# Nanobody mutations on the helix and strand face of a HicB-like antitoxin

## The surface the binder covers

The nanobody covers a mixed surface on a HicB-like antitoxin domain from a candidate-phylum bacterium. One side is a helical ridge running from K48 to R63, where the nonpolar side chains V52, L55, W56 and L60 sit among the acids E51, E58 and E59 and the bases K48 and R63. The other side is a strand edge, V36, T37 and F38, flanked by N26 and the loop residues E22, G34 and C35. HicB antitoxins typically neutralize a partner toxin, HicA.

Structures and mutation effects alike are inferred by a structure prediction model; nothing here is measured. Both chains are numbered sequentially.

Target sequence: MKKTGTAHKIYNYIAIFDPAEEGGFNVSFPAFPGCVTFGKTFEEAKGKAREVLGLWLEELFARRERIPMRKSRPIIDEVEVTVRTR

Starting binder: QVQLVESGGGSVQAGGSLRLSCAASGNIYGVFNMGWFRQGPGKEREGVASIRRNFGRTYYTDSVKGRFTISQDNAKNTIYLQMNSLKPEDTAMYFCAGAGIGAKNPFRPDLYEYWGRGTQVTVSS

Predicted starting complex, target first:
């Protein structure tokens, strides 16, 4: 069939943008240990995050490995505890 | 801010072997992709081998396939290039490079943000 396009699928995963001691942001993906990058600014870190995640997913597809499915939106919150330090 | 330091270069007879090392220090988040480039006398810098961190996916140029092996030890933030069956044509300055991103063609030098100073490999006939 002429003009049949390649199927594309949109994937959404949580990225953590952690301010680095030297400035900028360290990027990690909880679903993909080792899928990391760094940007000097938040905007740069976002761009690099998209690129490394894409490459990571392509590698999983090439290896025919299971892609972790997004089950539901995570809730990120703080949990306060008091502990004895001595 | 990543610093890359190569070692293991030297002189060897054709058919011999050498093992190069590249240690990365600083913010290792900036080195998702690492690799080796080389530059021979009067030639432009060319890719040799590349590895994606943590997956260990490797890439080789055709001229070194089957002779060279790139590997990693992520606990030491170090990659290696085992060079076997060396030829005089492999004589070059070998550079370690690192990037916070990758591409389908990992041998484009413009992808790499960090570069080592290089280590000389000389193969005599």
């Amino acid at each position: 069939m002429k003009k049949t396009g390649t199927a594309h699928k949109i994937y959404n995963y949580i990225a953590i943008f952690d301010p680095a001691e030297e400035g900028g942001f360290n990027v990690s993906f909880p679903a993909f240990p080792g899928c990391v990058t760094f940007g000097k600014t938040f905007e740069e870190a976002k761009g690099k995050a998209r690129e490394v995640l894409g490459l990571w997913l392509e590698e999983l597809f090439a290896r025919r490995e299971r892609i972790p499915m997004r089950k539901s939106r995570p809730i990120i919150d703080e949990v306060e505890v008091t502990v004895r330090t001595r | 801010q990543v610093q890359l330091v190569e070692s293991g270069g030297g002189s060897v007879q054709a058919g011999g072997s050498l093992r190069l090392s590249c240690a990365a220090s600083g913010n290792i988040y900036g080195v998702f992709n690492m690799g080796w480039f080389r530059q021979g006398p009067g030639k432009e810098r060319e890719g040799v081998a590349s590895i994606r961190r943590n997956f260990g996916r490797t890439y080789y140029t055709d001229s070194v396939k089957g002779r060279f092996t790139i590997s990693q030890d992520n606990a030491k933030n170090t990659i290696y290039l085992q060079m076997n069956s060396l030829k005089p044509e492999d004589t070059a300055m070998y550079f370690c490079a690192g990037a916070g991103i990758g591409a389908k063609n990992p041998f484009r030098p413009d992808l790499y943000e960090y570069w080592g100073r290089g280590t000389q490999v000389t193969v005599s006939s």

In the starting model, binder residue F55 (CDR2) rests against W56, E59, L60 and R63, and its backbone hydrogen-bonds to R63. R52 and R57 (CDR2) form salt bridges with E59, and E113 (CDR3) forms one with K48. F32 (CDR1) touches V52 and W56, while Y29 and N27 (CDR1) reach the strand side. I101 (CDR3) sits on K48 and E51. This design is the first incumbent.

## F32L, F55V, R57S

F32L/F55V/R57S on the target: probable impairment. The incumbent stays. Before the change, F32 covers V52 and W56, F55 spans W56 to R63, and R57 pairs with E59. The mutant's own contacts are not modelled with confidence. One likely factor is that serine carries no charge to answer E59, but the three mutations are not separated.

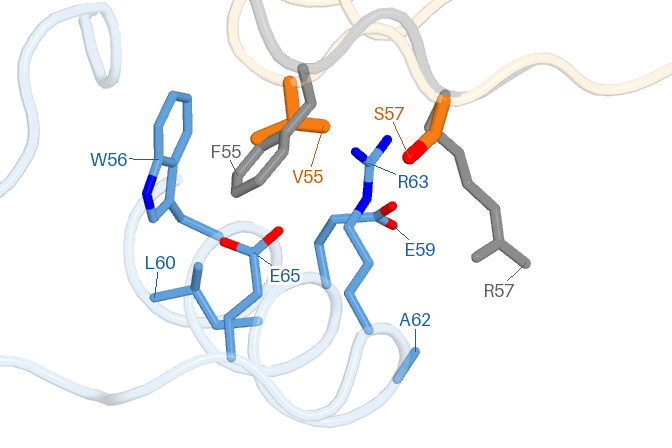
Close-up of F55V and R57S laid onto the earlier design's pose, near W56, E59, L60 and R63; old side chains are gray, new ones orange and target residues blue. In every panel, a dashed line is a polar contact in that particular model; only those that persist from model to model count as bonds in the text.

## N27G, F55E, E113Y

The predicted effect of N27G/F55E/E113Y on binding is detrimental, and the incumbent is kept. N27 (CDR1) hydrogen-bonds to E22 and N26, F55 covers the W56 region, and E113 pairs with K48. No reliable contacts are available for the replacements. F55E plausibly hurts by placing a negative charge close to E59, although any of the three could contribute.

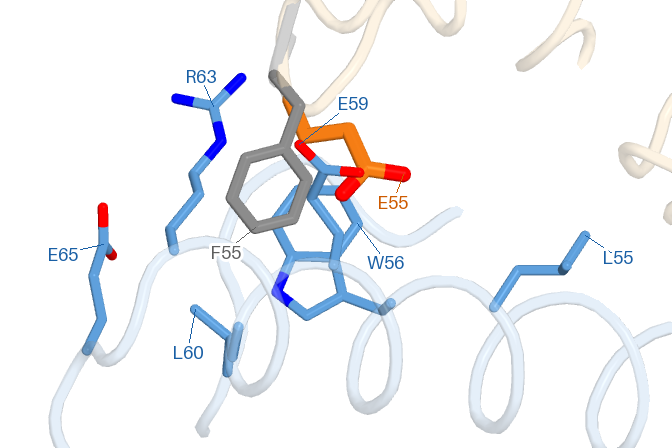
Close-up of F55E laid onto the earlier design's pose, with L55, W56, E59, L60 and R63 of the target.

## F32Q, G100S, I101V, K104R

From what the model says, F32Q/G100S/I101V/K104R likely enhances binding, and this mutant becomes the incumbent. In CDR1, Q32 leaves V52 and W56 and sits against V36. In CDR3, S100 keeps the backbone hydrogen bond to T37 and adds one to K48, while V101 retains K48 and E51 and gains V52. K104 only grazes E58; R104 forms a salt bridge with it and also contacts L55. N54 loses its packing against G34. The added polar and charged contacts may explain the gain, but it belongs to the set.

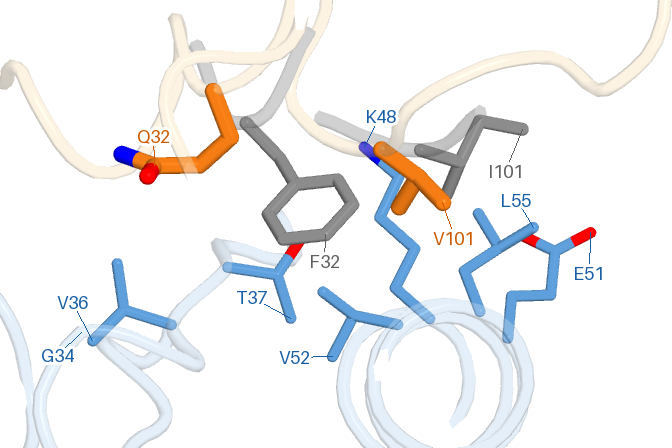
Close-up of I101V and F32Q, with G34, V36, T37, K48, E51, V52 and L55 of the target.

## R52E, F55M, R104L, E113D

R52E/F55M/R104L/E113D on the target: probable impairment, and a large one. The incumbent remains. R52 and R104 pair with the target acids E59 and E58, F55 covers W56 and its neighbors, and E113 pairs with K48. The mutant's interface is too uncertain to read. R52E probably costs the most obvious chemistry, since it sets an acid where a base faces E59, yet its share cannot be isolated.

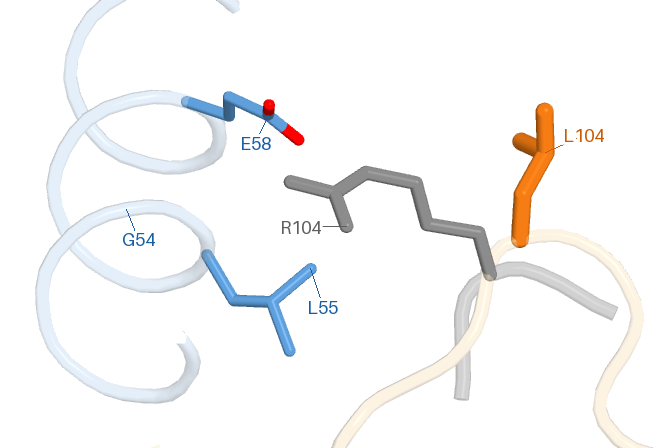
Close-up of R104L laid onto the earlier design's pose, with G54, L55 and E58 of the target.

## N27Y, Y29N, V101W

The predicted effect of N27Y/Y29N/V101W on binding is detrimental; the incumbent is unchanged. N27 bonds to E22 and N26, Y29 (CDR1) lies along N26, V27, V36 and T37, and V101 touches K48, E51 and V52. The new contacts are unresolved. Tryptophan is much larger than valine and may not fit at 101, but the model does not show which mutation matters.

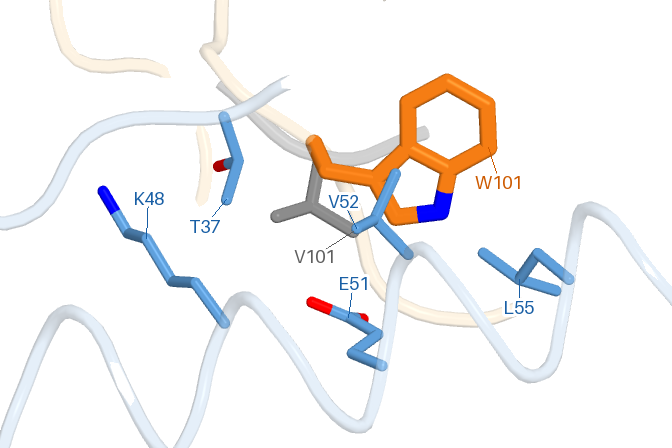
Close-up of V101W, with T37, K48, E51, V52 and L55 of the target.

## Y29N, N33S, R52Y, N105D

From what the model says, Y29N/N33S/R52Y/N105D likely enhances binding, so it replaces the incumbent. N29 merely brushes V36, giving up most of what Y29 touches. Y52 (CDR2) still rests against E59 but lacks the salt bridge and the L55 contact of R52. Positions 33 (CDR1) and 105 (CDR3) have no steady target contact before or after. Meanwhile the unchanged Q32 trades its packing on V36 for V52, and its side chain hydrogen-bonds to the backbones of G34 and V36. Those new bonds may offset the losses, though the contacts do not settle the matter. Y29N also appears in the preceding, weaker mutant, so its setting matters.

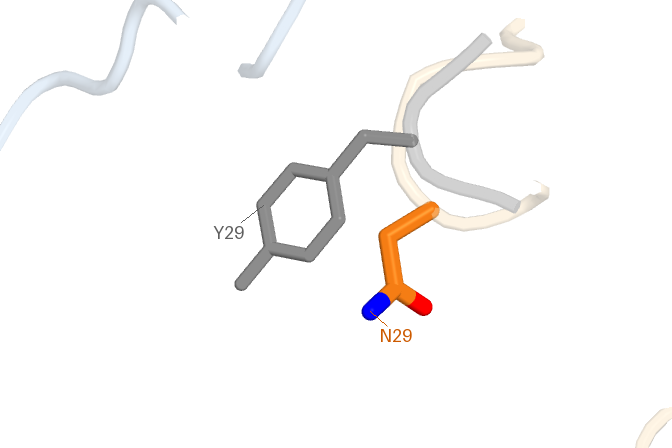
Close-up of Y29N with the old binder laid onto the new pose; no target residue is close enough to be drawn.

## Q32F, V101P, R104K

Q32F/V101P/R104K on the target: probable impairment, again large. The incumbent holds. Q32 bonds to the G34 and V36 backbones, V101 sits on K48, E51 and V52, and R104 pairs with E58. What the substitutes touch is unclear. Phenylalanine's side chain cannot form hydrogen bonds like those of Q32, a likely but unisolated cost.

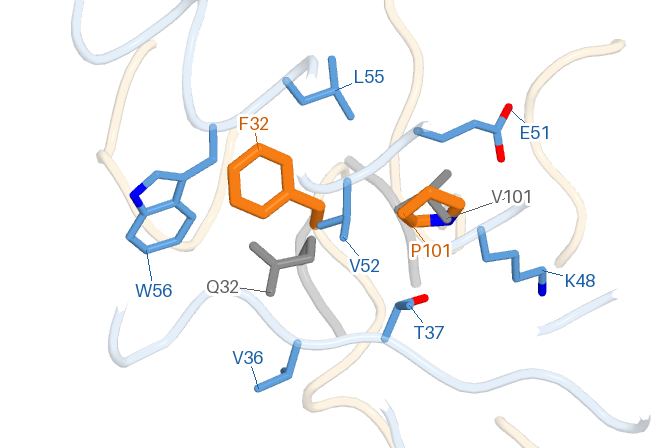
Close-up of V101P and Q32F, with V36, T37, K48, E51, V52, L55 and W56 of the target.

## N29H, G30M, R57F, S100D

The predicted effect of N29H/G30M/R57F/S100D on binding is strongly detrimental, and the incumbent is retained. N29 and G30 (CDR1) only skim the strand, whereas R57 pairs with E59 and S100 hydrogen-bonds to T37 and K48. The model gives no dependable replacement contacts. R57F removes the positive charge facing E59, which may contribute; the other three mutations remain possible causes.

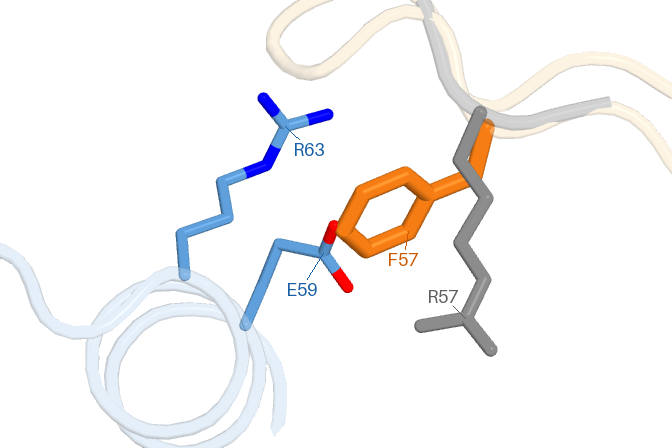
Close-up of R57F laid onto the earlier design's pose, with E59 and R63 of the target.

## Q32F, F55L, V101P, R104K

From what the model says, Q32F/F55L/V101P/R104K likely diminishes binding, and the incumbent carries on. Here the new contacts are visible. F32 gains W56 and keeps V52 but loses the backbone bonds of Q32. L55 keeps W56, E59 and its own backbone bond to R63 while dropping the packing on L60 and R63. P101 keeps only K48, and K104 preserves both the L55 contact and the E58 salt bridge. Less contact at 55 and 101 is a reasonable explanation. Still, Q32F/V101P/R104K without F55L fares even worse, so F55L is not clearly to blame.

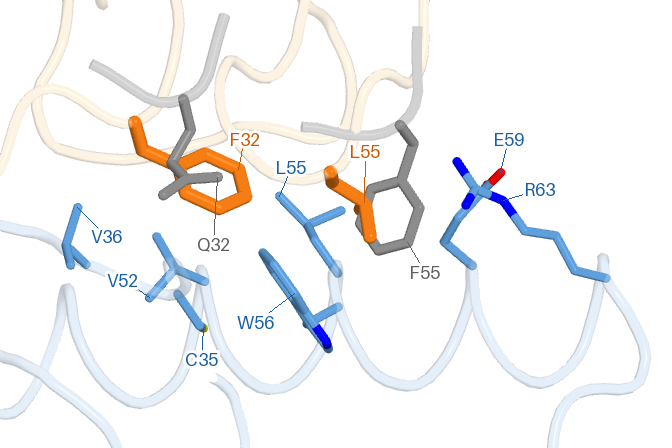
Close-up of F55L and Q32F, with C35, V36, V52, L55, W56, E59 and R63 of the target.

## G30D, F55Y, S100R, R104T

G30D/F55Y/S100R/R104T on the target: probable impairment, a large one, with no change of incumbent. G30 grazes V36 and T37, F55 covers the W56 area, S100 bonds to T37 and K48, and R104 pairs with E58. The mutant's contacts cannot be placed confidently. S100R brings a positive charge toward the like-charged K48, a plausible penalty among four untested separately.

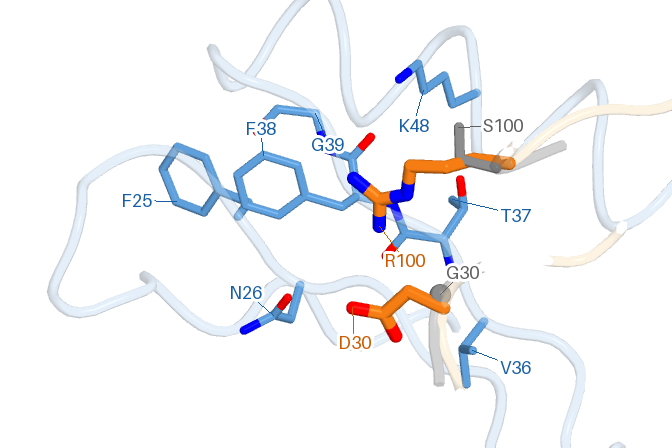
Close-up of S100R and G30D laid onto the earlier design's pose, with N26, V36, T37, F38 and K48 of the target.

## G30A, F55H, V101L, R104W

The predicted effect of G30A/F55H/V101L/R104W on binding is strongly detrimental, leaving the incumbent in place. The positions concerned touch the strand edge (30), the W56 to R63 stretch (55), the K48 to V52 stretch (101), and L55 with E58 (104). Their new contacts are undetermined. R104W gives up the charge that pairs with E58, one possible reason; nothing here singles out G30A.

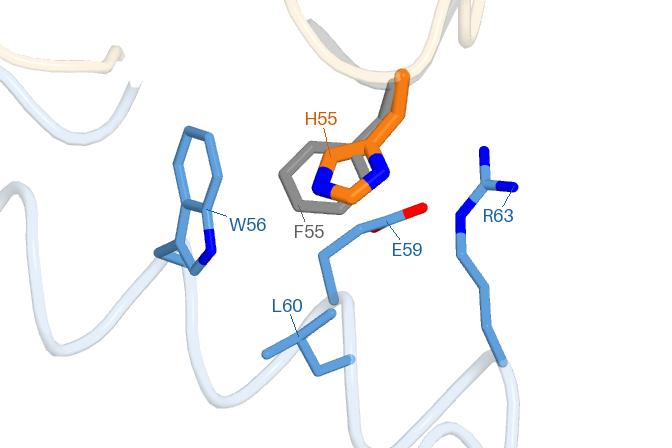
Close-up of F55H laid onto the earlier design's pose, with W56, E59, L60 and R63 of the target.

## G30M, Y52D, R57Q, R104K

From what the model says, G30M/Y52D/R57Q/R104K likely diminishes binding by a wide margin, and the incumbent survives. Y52 rests against E59, R57 forms a salt bridge with that same acid, and R104 bridges to E58. No trustworthy interface emerges for the mutant. Y52D puts a second acid near E59, where repulsion is likely, but the combined result cannot be divided.

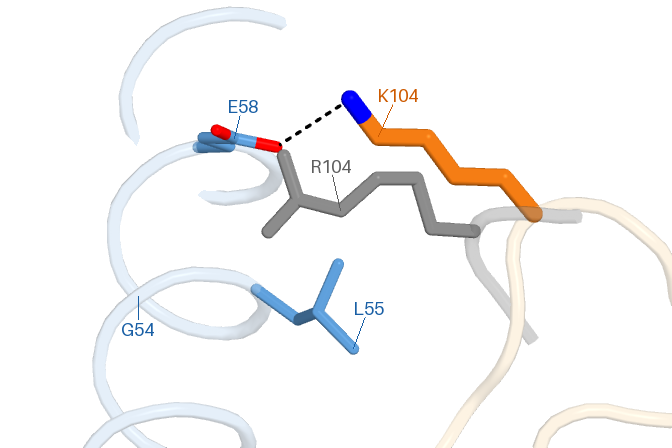
Close-up of R104K, with G54, L55 and E58 of the target.

## G30A, V31L, L111E

G30A/V31L/L111E on the target: probable improvement, and a large one. The mutant becomes the incumbent. A30 now rests against T37 and F38, where G30 only skims V36 and T37. Residues 31 (CDR1) and 111 (CDR3) lack steady target contact in either version. Elsewhere, the side chain of Y52 gains a hydrogen bond to the backbone of W56. Alanine's small nonpolar side chain suits this strand edge, but that modest contact does not fully account for so large a gain.

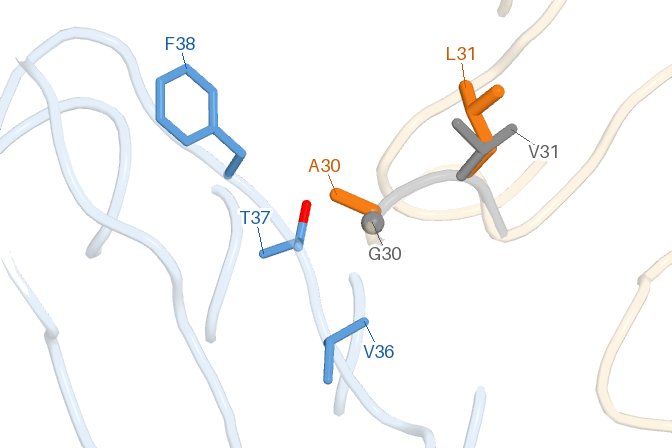
Close-up of G30A and V31L, with V36, T37 and F38 of the target.

## Y52F, S100R, V101S, R104N

The predicted effect of Y52F/S100R/V101S/R104N on binding is strongly detrimental, and the incumbent stands. Y52 bonds to the W56 backbone, S100 to T37 and K48, V101 covers K48, E51 and V52, and R104 pairs with E58. The replacements' contacts are not established. Y52F lacks the hydroxyl needed for the side-chain bond to W56, a likely loss that sits alongside three others.

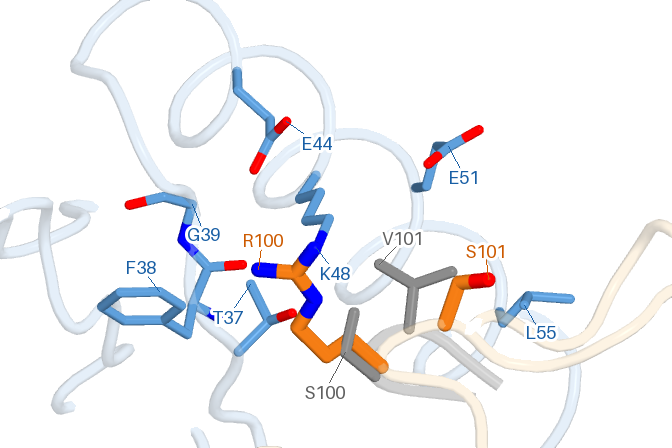
Close-up of S100R and V101S laid onto the earlier design's pose, with T37, F38, E44, K48, E51 and L55 of the target.

## F55S, R57G, A103S, E113D

From what the model says, F55S/R57G/A103S/E113D likely diminishes binding, again severely, so the incumbent persists. F55 covers W56, E59, L60 and R63, R57 pairs with E59, A103 (CDR3) lightly meets L55, and E113 pairs with K48. The model leaves the altered contacts open. Small, polar serine cannot replace the broad nonpolar surface of F55, a probable but not separately tested cost.

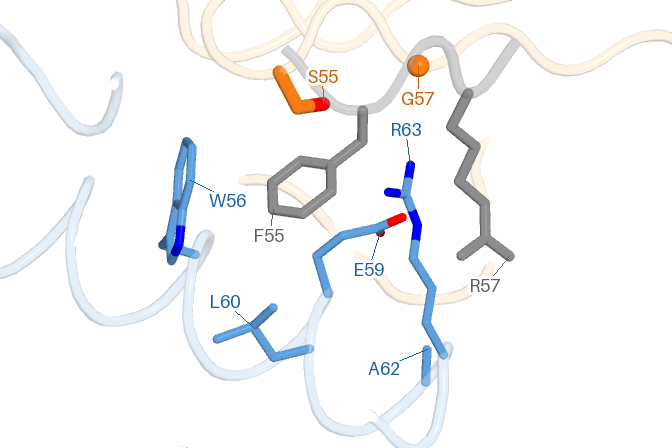
Close-up of F55S and R57G, with W56, E59, L60, A62 and R63 of the target.

## N27K, Q32S, Y52F, E113P

N27K/Q32S/Y52F/E113P on the target: probable impairment, and a large one. The incumbent is not displaced. N27 bonds to N26, Q32 to the G34 and V36 backbones, Y52 to the W56 backbone, and E113 pairs with K48. No firm contacts can be assigned afterward. Proline has no charge to offer K48, which may matter, but all four changes arrive together.

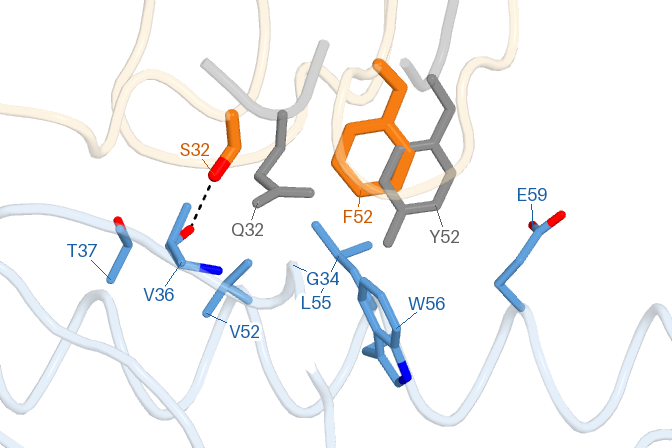
Close-up of Q32S and Y52F, with G34, V36, T37, V52, W56 and E59 of the target.

## A30G, F55L, R104K

The predicted effect of A30G/F55L/R104K on binding is strongly detrimental, and the incumbent is kept. G30 barely meets F38, losing A30's contact with T37. L55 keeps W56 and E59 but not L60 or R63. K104 still touches L55 yet loses the salt bridge with E58. N27 and S100 also lose hydrogen bonds to N26 and T37. Reduced contact across all three sites is the likely reason, with no way to rank them.

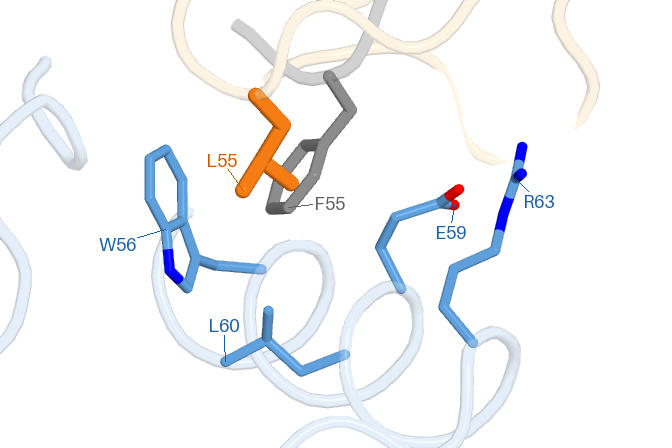
Close-up of F55L, with W56, E59, L60 and R63 of the target.

## The resulting design

The best design is the G30A/V31L/L111E mutant, which also carries the mutations of the two earlier improved mutants. It is predicted to bind far better than the start, through an interface modelled with moderate confidence.

Final binder: QVQLVESGGGSVQAGGSLRLSCAASGNINALQSMGWFRQGPGKEREGVASIYRNFGRTYYTDSVKGRFTISQDNAKNTIYLQMNSLKPEDTAMYFCAGASVGARDPFRPDEYEYWGRGTQVTVSS

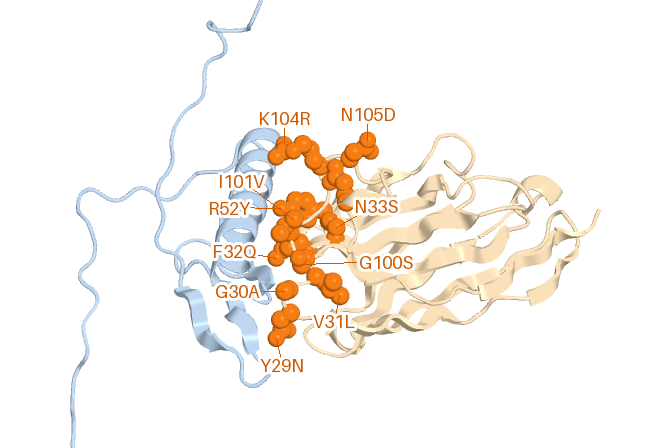
The whole final complex, target pale blue and binder pale orange, with the side chains that differ from the start as orange spheres.

## What this target wants from a binder

The predictions favor a broad aromatic at binder position 55, over target residues W56, E59, L60 and R63. Every mutant that replaces F55 ranks lower, even with tyrosine, but always alongside other mutations.

Around the target's acids, they favor arginine at 57, facing E59, and at 104, facing E58. Lysine at 104 keeps the charge yet appears only in weaker mutants. Position 52 is best as tyrosine, which reaches the W56 backbone; acids there, close to E59, are best avoided.

Near K48, E113 supplies the matching charge. Aspartate also supplies it, but its mutants rank lower, so charge alone may not be enough. Serine suits 100, where arginine and aspartate both occur in losing sets. Valine suits 101, while tryptophan, leucine, proline and serine do not appear in any improved mutant.

Toward the strand edge, glutamine at 32 can bond to the G34 and V36 backbones, and a small alanine at 30 can meet T37 and F38. Alanine at 30 does not rescue every combination. N54, which bonds to the G34 backbone, is never varied, so its importance is untested.

Because mutations always arrive in groups, these are preferences, not proven rules.